# Side-chain requirements for an antibody Fv against the PpiC domain of PrsA

The starting design was an antibody Fv that could not be placed reliably on its target, the PpiC domain of the foldase PrsA from Streptococcus agalactiae serotype V. None of the binders was made or assayed, and all structures and binding effects are predictions.

Target sequence: TPETSVQVIKLDAEDKAKSVLKDVKADGADFAKIAKEKTTATDKKVEYKFDSAGTTLPKEVMSAAFKLDKNGVSDVVSTVDSTTYKTSYYIIKVTD

Starting design: VH: EVQLQQSGPELVKPGASVKMSCKASGYGASVNAMNWVKQSHGKSLEWIGRIISNHDVIFYNQKFKGKATLTVDKSSRTAHMELRSLTSADSALYFCVRYGRDSINYFAYWGQGTTVTVSS VL: DILLTQSPAILSVSPGERVSFSCRASQSIGNTLHWYQQRTNGSPRLVIKYASTLESGIPSRFSGSGSGTDFTLSINSVESEDIADYYCQQDLKGPVTFGGGTKLEIK

Here is the predicted structure of the unmutated complex.
Amino acid sequence: TPETSVQVIKLDAEDKAKSVLKDVKADGADFAKIAKEKTTATDKKVEYKFDSAGTTLPKEVMSAAFKLDKNGVSDVVSTVDSTTYKTSYYIIKVTD
Amino acid sequence: EVQLQQSGPELVKPGASVKMSCKASGYGASVNAMNWVKQSHGKSLEWIGRIISNHDVIFYNQKFKGKATLTVDKSSRTAHMELRSLTSADSALYFCVRYGRDSINYFAYWGQGTTVTVSS
Amino acid sequence: DILLTQSPAILSVSPGERVSFSCRASQSIGNTLHWYQQRTNGSPRLVIKYASTLESGIPSRFSGSGSGTDFTLSINSVESEDIADYYCQQDLKGPVTFGGGTKLEIK
């Protein structure tokens, strides 16, 4: 099963996610640097590899990644977490 | 500034239902993640639930499942809570509350509260 | 559910005294604990967020400390306008929970 490599930014607020999206889509933006600086992921993890067998990333994030070409950057993807009862926001770049 | 305006006090009989409203106004106001809180005897606070309307998800505190129903009218920026099968234990002050615009971890905006009094 | 236990139920002090409010969580919540003030006939108002960060517009005599399971709200020199009920709250995991409250009064 083919494996996809991505960079992911996790954010806890919609307005913050929209601001970061603007930053990463700007000419000359360094997605990985912005992701490491801005991500709210507890482990600060930015790089992920996954296949159709899955990963710890939400299925909405994986689905969005599969729709992108290499070097494509997603719009903001949101998910609802059944443990925290909160919305999380993600921006994804495919790097494979 | 976001403001939450709740509907007026309700005096109702046991067994009846009541539906109260919470209208969001001000710059950046929305009802996408509205929370409701019960305050009994002027003291203890209990979270009732959260409606995340842009994902069509509602989380209820288990204690209030079957008692409370949360809905949202996005066009009027109004959230509603219905309480059914009322008893004297439901007499309380009910707040709508929401997070700040740039955080989802604390309640920045509180309505003024709707008093429900259940009497025989 | 994460239980928040506040103590004592009532604090009686003279103006100008330092007071401390205690909140203990039943499991670790990191710094994800918030404090609210509720005056008579008012709605709760955020005072401290994330255990120790003072909310804009709140007097500097208020401070917060703690992490994990043990948290403290302090007022350095109590004023009459500080008479209120104080609540701690967590929203790290659902359901959202509040402490039972501590009433501050002037003796």

Binder residues are marked VH or VL and numbered sequentially along each chain, without an antibody numbering scheme; unmarked residues belong to the target. Each design was built on, and compared with, the best one so far, called the template.

## 1. VH N105D + VL K93M

Neither VH Asn105 in CDR-H3 nor VL Lys93 in CDR-L3 had assignable contacts. When aspartate and methionine were introduced, the predicted complex was weaker. The more negatively charged Fv still lacked a reliable placement, leaving no structural explanation, and the starting design remained the template.

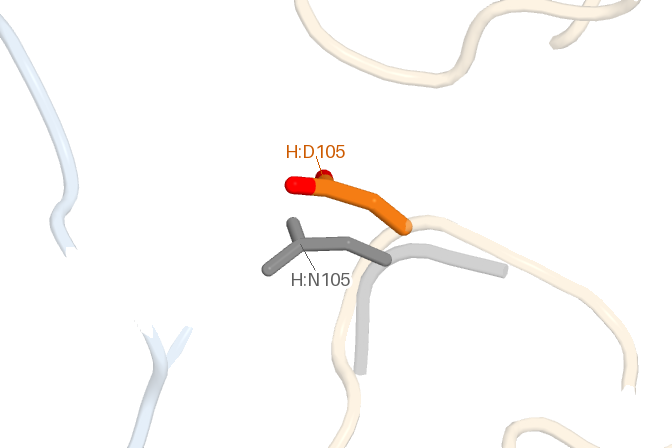
VH N105D, with the old side chain gray and the new one orange; target residues, blue in close-ups, are too distant to appear here. Dashes in these pictures mark polar contacts in a single prediction; a bond that most other predictions lack is treated as absent in the text.

## 2. VH N54D + VH I104Y

VH Asn54 in CDR-H2 and VH Ile104 in CDR-H3 likewise had no defined partners. Once the binder took on aspartate and tyrosine, its predicted engagement was enhanced, and this design became the template.

The Fv now adopted a defined position. VH Tyr104 lay against Asp12, Ala13 and Tyr89 and hydrogen-bonded to the backbone of Glu14, while its own backbone bonded to Asp12 and Lys86. VH Asp54 sat near the like charge of Glu14. The tyrosine, offering both a ring and a hydroxyl, was the likelier source of the gain, although the mutations were not separated.

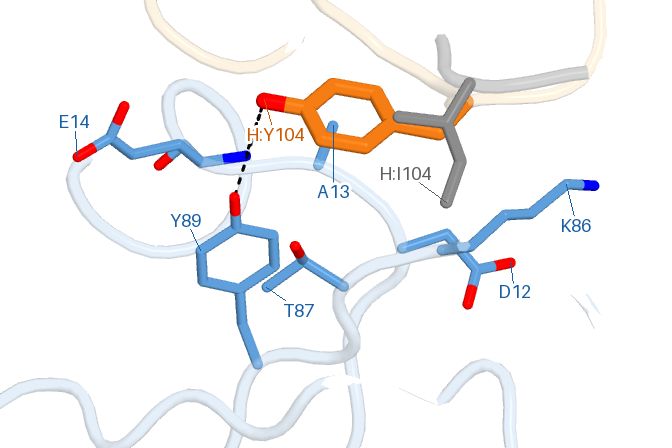
VH I104Y with target Asp12, Ala13, Glu14, Lys86 and Tyr89.

## 3. VL D91E + VL G94N

In CDR-L3, VL Asp91 rested against Lys86 and bonded to it through its backbone, and VL Gly94 shared a main-chain hydrogen bond with Thr83. With glutamate and asparagine present, the modelled hold loosened greatly, and no reliable placement remained. The longer acid may have fitted poorly, or the loop may have needed the conformational freedom of glycine.

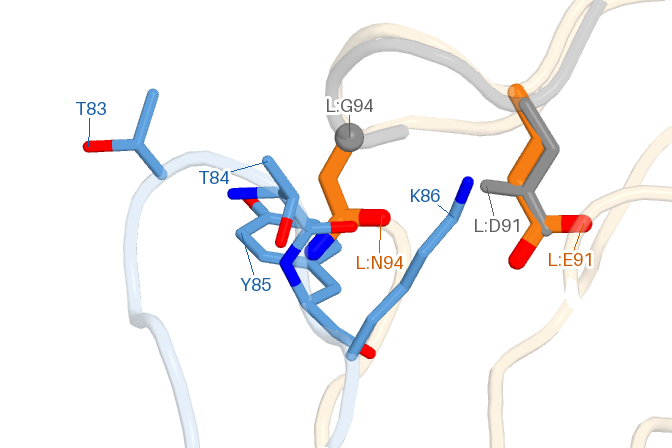
VL D91E + VL G94N with target Thr83, Thr84, Tyr85 and Lys86.

## 4. VH A33H + VH R50M

VH Ala33 in CDR-H1 had no persistent contact, whereas VH Arg50 in CDR-H2 lay against Tyr85 and bonded to its backbone. When histidine and methionine were introduced, the predicted complex was much tighter, and both were carried forward.

VH His33 packed against Thr87 and hydrogen-bonded to it, while VH Met50 only grazed Tyr85. The backbone of VH Asp102 gained a bond to Lys16, though some contacts with Thr83 and Lys86 lapsed. Filling space beside Thr87 may have helped, as may removing a positive charge from the neighbourhood of Lys86.

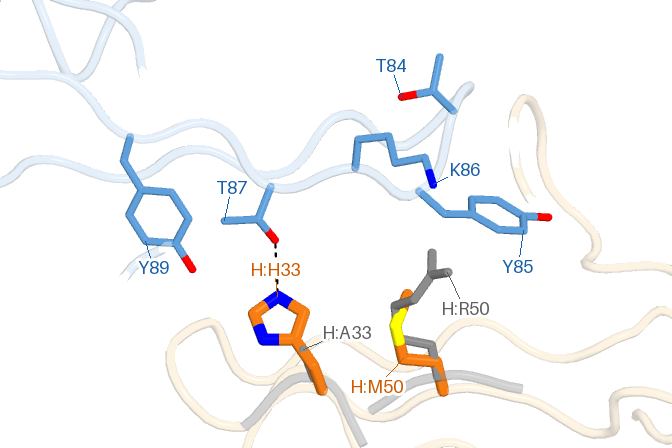
VH A33H + VH R50M with target Tyr85, Lys86, Thr87 and Tyr89.

## 5. VH Y104V + VL L92Y

VH Tyr104 engaged Ala13, Glu14, Lys86 and Tyr89, while VL Leu92 in CDR-L3 brushed Lys86. On taking valine and tyrosine, respectively, the binder was predicted to be severely impaired. VH Val104 packed only against Lys86, and VL Tyr92 made glancing contact with Thr84 and Lys86. Valine was probably too short to span the surface that tyrosine had covered.

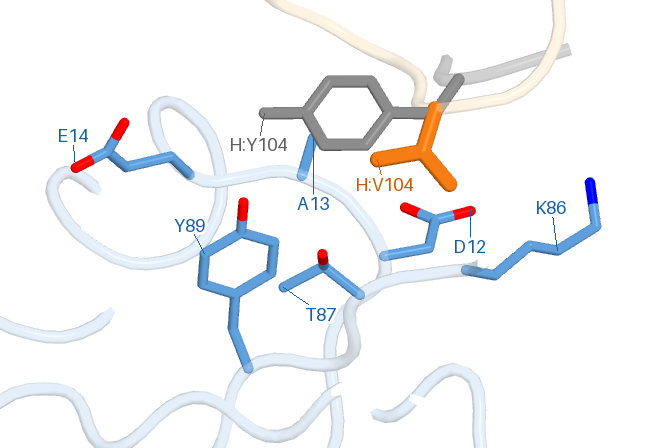
VH Y104V with target Ala13, Glu14, Lys86 and Tyr89.

## 6. VH S103T + VH Y104F

VH Ser103 in CDR-H3 lightly touched Ala13, and the hydroxyl of VH Tyr104 bonded to the Glu14 backbone. With threonine and phenylalanine present, the computed hold loosened. VH Thr103 remained marginal. VH Phe104 lay against Thr87 and Tyr89 but lost Ala13 and Glu14, suggesting that the hydroxyl had anchored the ring beside the target helix.

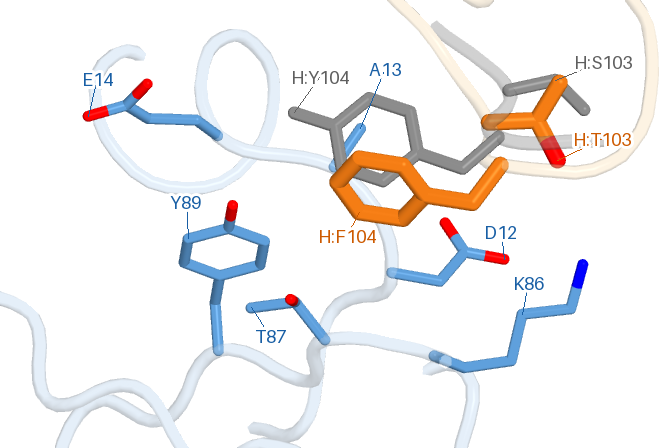
VH S103T + VH Y104F with target Asp12, Ala13, Glu14, Thr87 and Tyr89.

## 7. VL D91P + VL G94D

In this template, VL Asp91 held Lys86 through a salt bridge and a backbone hydrogen bond, and VL Gly94 skimmed Thr84 and Tyr85. When proline and aspartate were introduced, the predicted complex was much weaker and had no dependable geometry. Proline removed the charge partner of Lys86, and either mutation could have distorted CDR-L3.

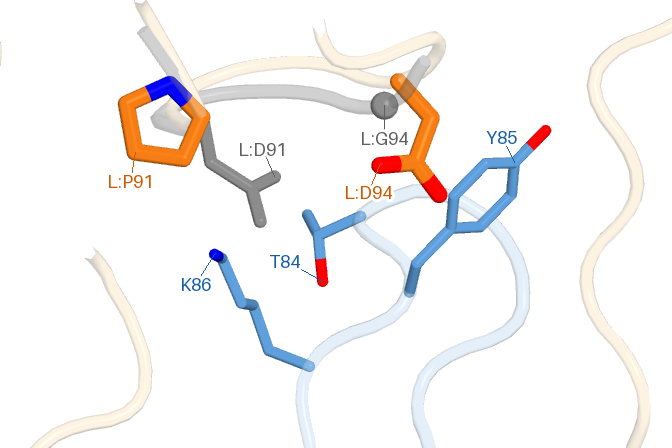
VL D91P + VL G94D with target Thr84, Tyr85 and Lys86.

## 8. VH Y104F + VL L92A

These mutations removed the VH Tyr104 hydroxyl that reached Glu14 and shortened VL Leu92, which grazed Lys86. Predicted engagement was impaired. VL Ala92 made no lasting contact, and VH Phe104 again gave up Ala13 and Glu14. The same loss alongside a different second mutation strengthened the inference that the hydroxyl mattered.

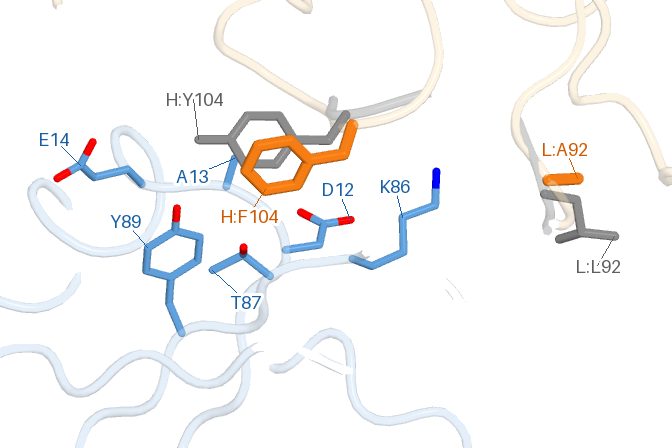
VH Y104F + VL L92A with target Ala13, Glu14, Lys86, Thr87 and Tyr89.

## 9. VH F59L + VH D102Q

VH Phe59 in CDR-H2 covered Val80, Ser82 and Tyr85, and the backbone of VH Asp102 in CDR-H3 bonded to Lys16. With leucine and glutamine present, the modelled hold loosened sharply, and the placement became uncertain. Leucine may have covered this largely nonpolar patch less well than a flat ring, while glutamine removed a negative charge near Lys16.

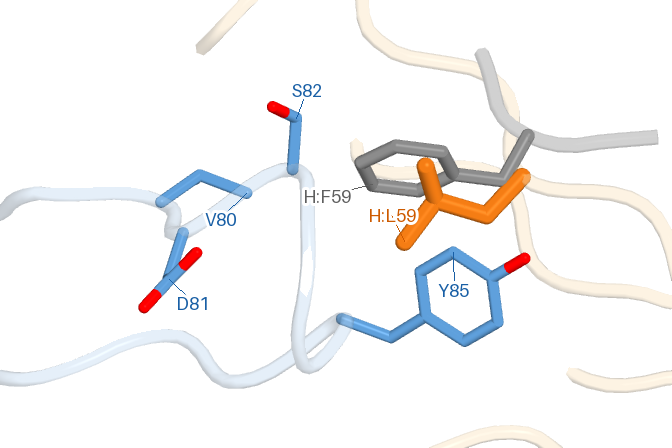
VH F59L with target Val80, Asp81, Ser82 and Tyr85.

## 10. VH F59W + VH S103L

Here the VH Phe59 ring over Val80, Ser82 and Tyr85 was enlarged to tryptophan, and VH Ser103, at the edge of Ala13, became leucine. The predicted complex was much weaker, with no settled arrangement. Together with the preceding design, this suggested a patch suited to the size of phenylalanine, although the accompanying mutations could also have been responsible.

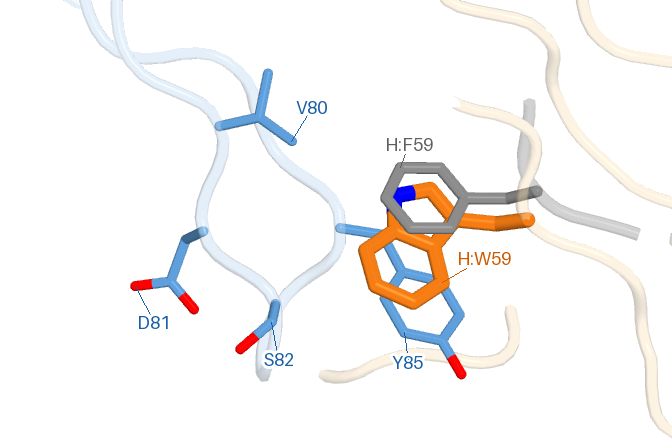
VH F59W with target Val80, Asp81, Ser82 and Tyr85.

## 11. VH H55Y + VH R101N

VH His55 in CDR-H2 lay along the strand from Ser78 to Val80, hydrogen-bonding to Ser78, and VH Arg101 in CDR-H3 formed a salt bridge with Asp15. Once the binder took on tyrosine and asparagine, its predicted engagement was greatly impaired. Contacts could no longer be assigned. Crowding of the strand by tyrosine was one possible cause, but the shorter CDR-H3 side chain could not be excluded.

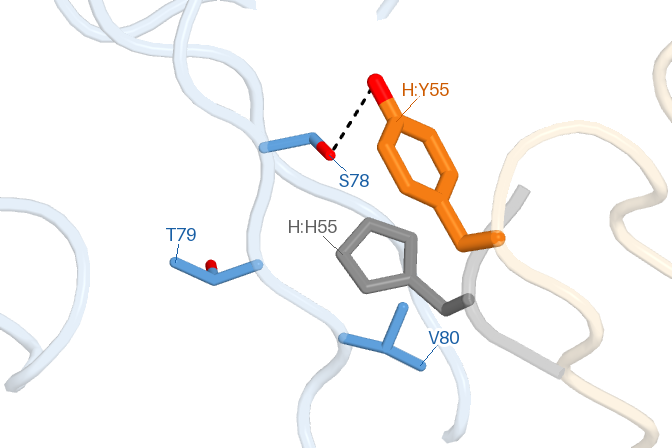
VH H55Y with target Ser78, Thr79 and Val80.

## 12. VH I52T + VL D91N

VH Ile52 in CDR-H2 rested on Val80, and VL Asp91 paired with Lys86. With threonine and asparagine present, the computed hold loosened markedly. VH Thr52 left Val80 and merely brushed Thr87, while VL Asn91 kept the backbone bond to Lys86 without the salt bridge. VH His55 also lost its bond to Ser78. Reduced hydrophobic contact and lost charge pairing were both plausible causes.

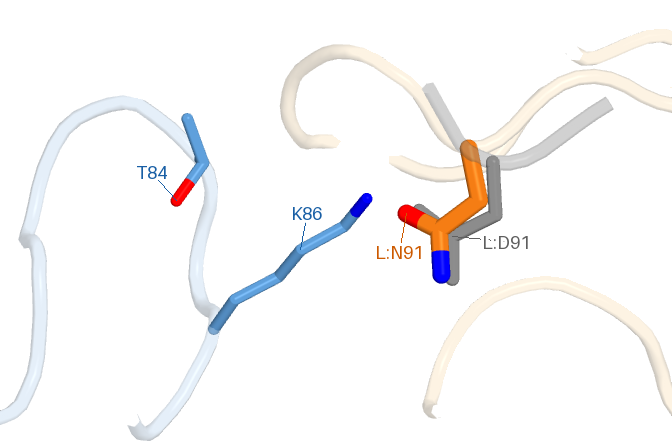
VL D91N with target Thr84 and Lys86.

## 13. VH Y99G + VH R101E

In CDR-H3, VH Tyr99 had no stable contact, while VH Arg101 was salt-bridged to Asp15. When glycine and glutamate were introduced, the predicted complex was tighter, and this design became the template.

VH Glu101 lay against Asp15 and shared a main-chain hydrogen bond with Lys16, while VH Arg98 took over the salt bridge to Asp15. VH Asn32 gained a bond to Glu14 and VH Met50 settled on Tyr85, although VH His33 lost Thr87. Glycine may have let the loop rearrange against the helix, which would explain why a charge reversal beside an acid was tolerated.

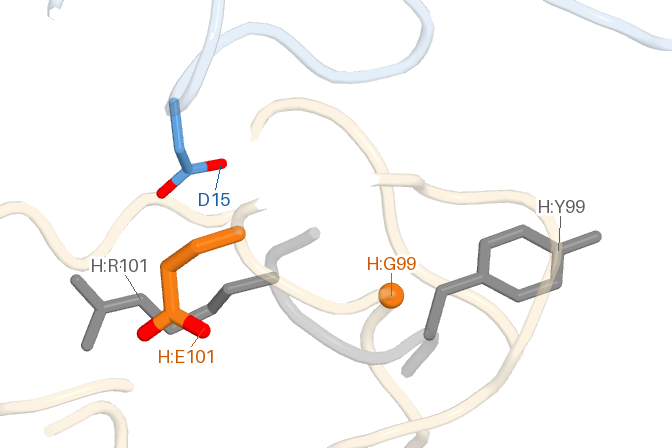
VH Y99G + VH R101E with target Asp15.

## 14. VL T32N + VL K93L

VL Thr32 in CDR-L1 had no consistent partner, and VL Lys93 only skimmed Thr84. On taking asparagine and leucine, the binder was predicted to engage far less well. VL Asn32 grazed Lys86, VL Leu93 grazed Thr83 and Thr84, and VH Tyr104 lost its bond to the Glu14 backbone. These modest changes did not readily explain so large an effect.

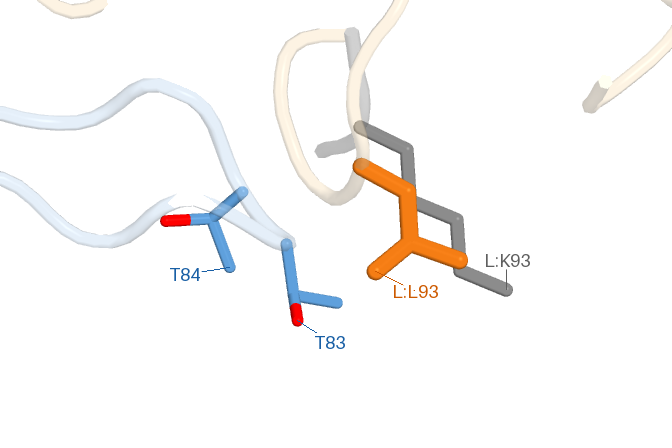
VL K93L with target Thr83 and Thr84.

## 15. VH D54R + VH S103H

VH Asp54 still faced the like charge of Glu14, and VH Ser103 lightly touched Asp12 and Ala13. With arginine and histidine present, the modelled hold loosened greatly. VH Arg54 formed a salt bridge with Glu14 and VH His103 brushed Asp12 and Lys86, but VH Arg98 lost its bridge to Asp15, and VH Glu101 released Asp15 and Lys16. One or both larger residues apparently disturbed CDR-H3, outweighing the new charge pair.

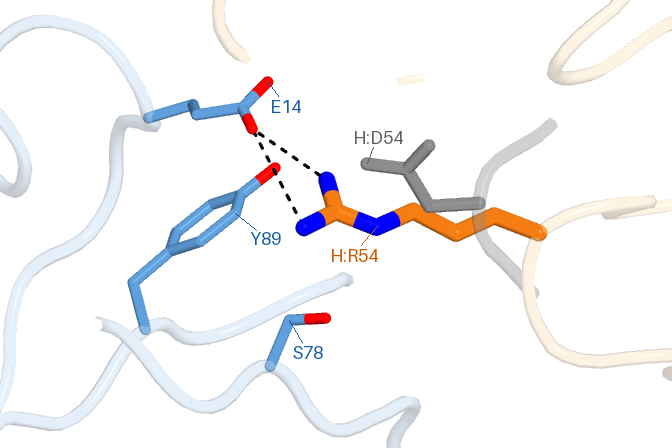
VH D54R with target Glu14, Ser78 and Tyr89.

## 16. VH D102T + VH Y104F

In this template, VH Asp102 formed a salt bridge with Lys16, and VH Tyr104 engaged Tyr89 and the stretch from Asp12 to Asp15. When threonine and phenylalanine were introduced, the predicted complex was much weaker. VH Thr102 only grazed Glu14 and Tyr89, and VH Phe104 had no persistent contact. Bonds from VH Asn32, VH His55 and VH Arg98 also disappeared while others formed, suggesting that the Fv shifted without these polar anchors.

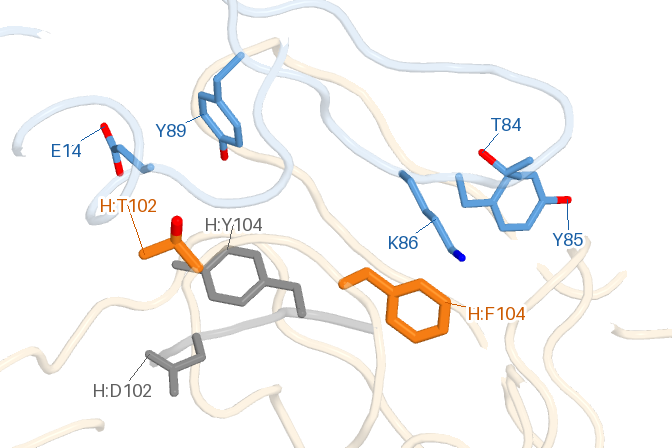
VH D102T + VH Y104F with target Glu14, Tyr85, Lys86 and Tyr89.

## 17. VH D102Y + VL D91Y

VH Asp102 and VL Asp91 were salt-bridged to Lys16 and Lys86, respectively. Once the binder took on tyrosine at both positions, its predicted engagement was impaired. VH Tyr102 rested on Lys16, and VL Tyr91 made packing contacts and hydrogen bonds with Tyr85 and Lys86. The added aromatic surface seemed to compensate only partly for the lost charge pairs.

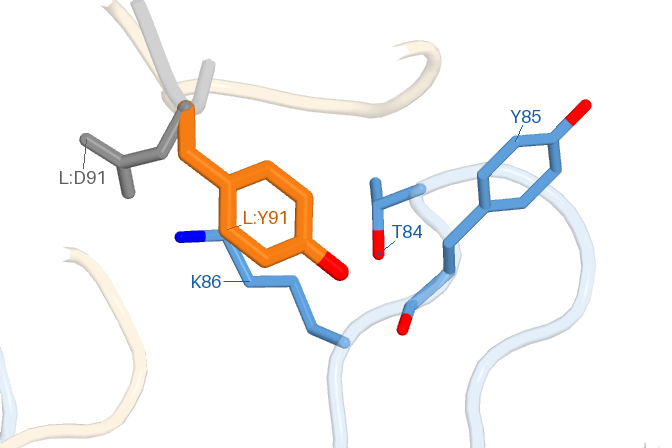
VL D91Y with target Thr84, Tyr85 and Lys86.

## The resulting design and the target's preferences

Design 13 was the best overall, with a confidently modelled interface and far stronger predicted binding than the start. It carried A33H + R50M + N54D + Y99G + R101E + I104Y in VH and an unchanged VL.

Final design: VH: EVQLQQSGPELVKPGASVKMSCKASGYGASVNHMNWVKQSHGKSLEWIGMIISDHDVIFYNQKFKGKATLTVDKSSRTAHMELRSLTSADSALYFCVRGGEDSYNYFAYWGQGTTVTVSS VL: DILLTQSPAILSVSPGERVSFSCRASQSIGNTLHWYQQRTNGSPRLVIKYASTLESGIPSRFSGSGSGTDFTLSINSVESEDIADYYCQQDLKGPVTFGGGTKLEIK

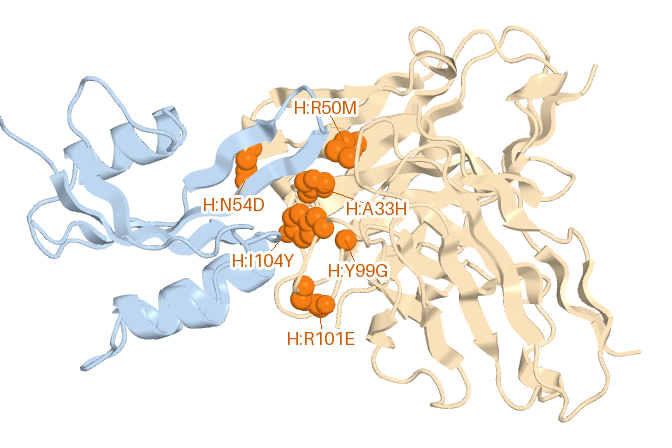
The whole final complex, with the target pale blue, the binder pale orange and side chains that differ from the start as orange spheres.

Because mutations came in pairs, preferences at single positions remained inferences. At the target helix and its preceding loop, the predictions favored VH Tyr104, with its ring against Ala13, Glu14 and Tyr89 and its hydroxyl available for hydrogen bonding. They also favored complementary charges, namely VH Arg98 for Asp15, VH Asp102 for Lys16 and, on the nearby strand, the short acid VL Asp91 for Lys86. VH Gly99 with VH Glu101 appeared to support the CDR-H3 arrangement.

From Ser78 to Tyr85, the predictions favored closely fitted, mostly nonpolar side chains: VH Ile52 and VH Phe59 on Val80, and VH Trp47, VH Met50 and VH Phe59 around Tyr85. VH His55 supplied a compact polar ring for Ser78, and VL Gly94 a main-chain bond to Thr84.

The predictions argued against removing the VH Tyr104 hydroxyl, resizing VH Phe59, neutralizing the acids facing the lysines or altering CDR-L3. They also showed that lightly contacting positions were not necessarily safe to change, and that a new salt bridge was no guarantee of improvement when CDR-H3 lost contacts with the helix.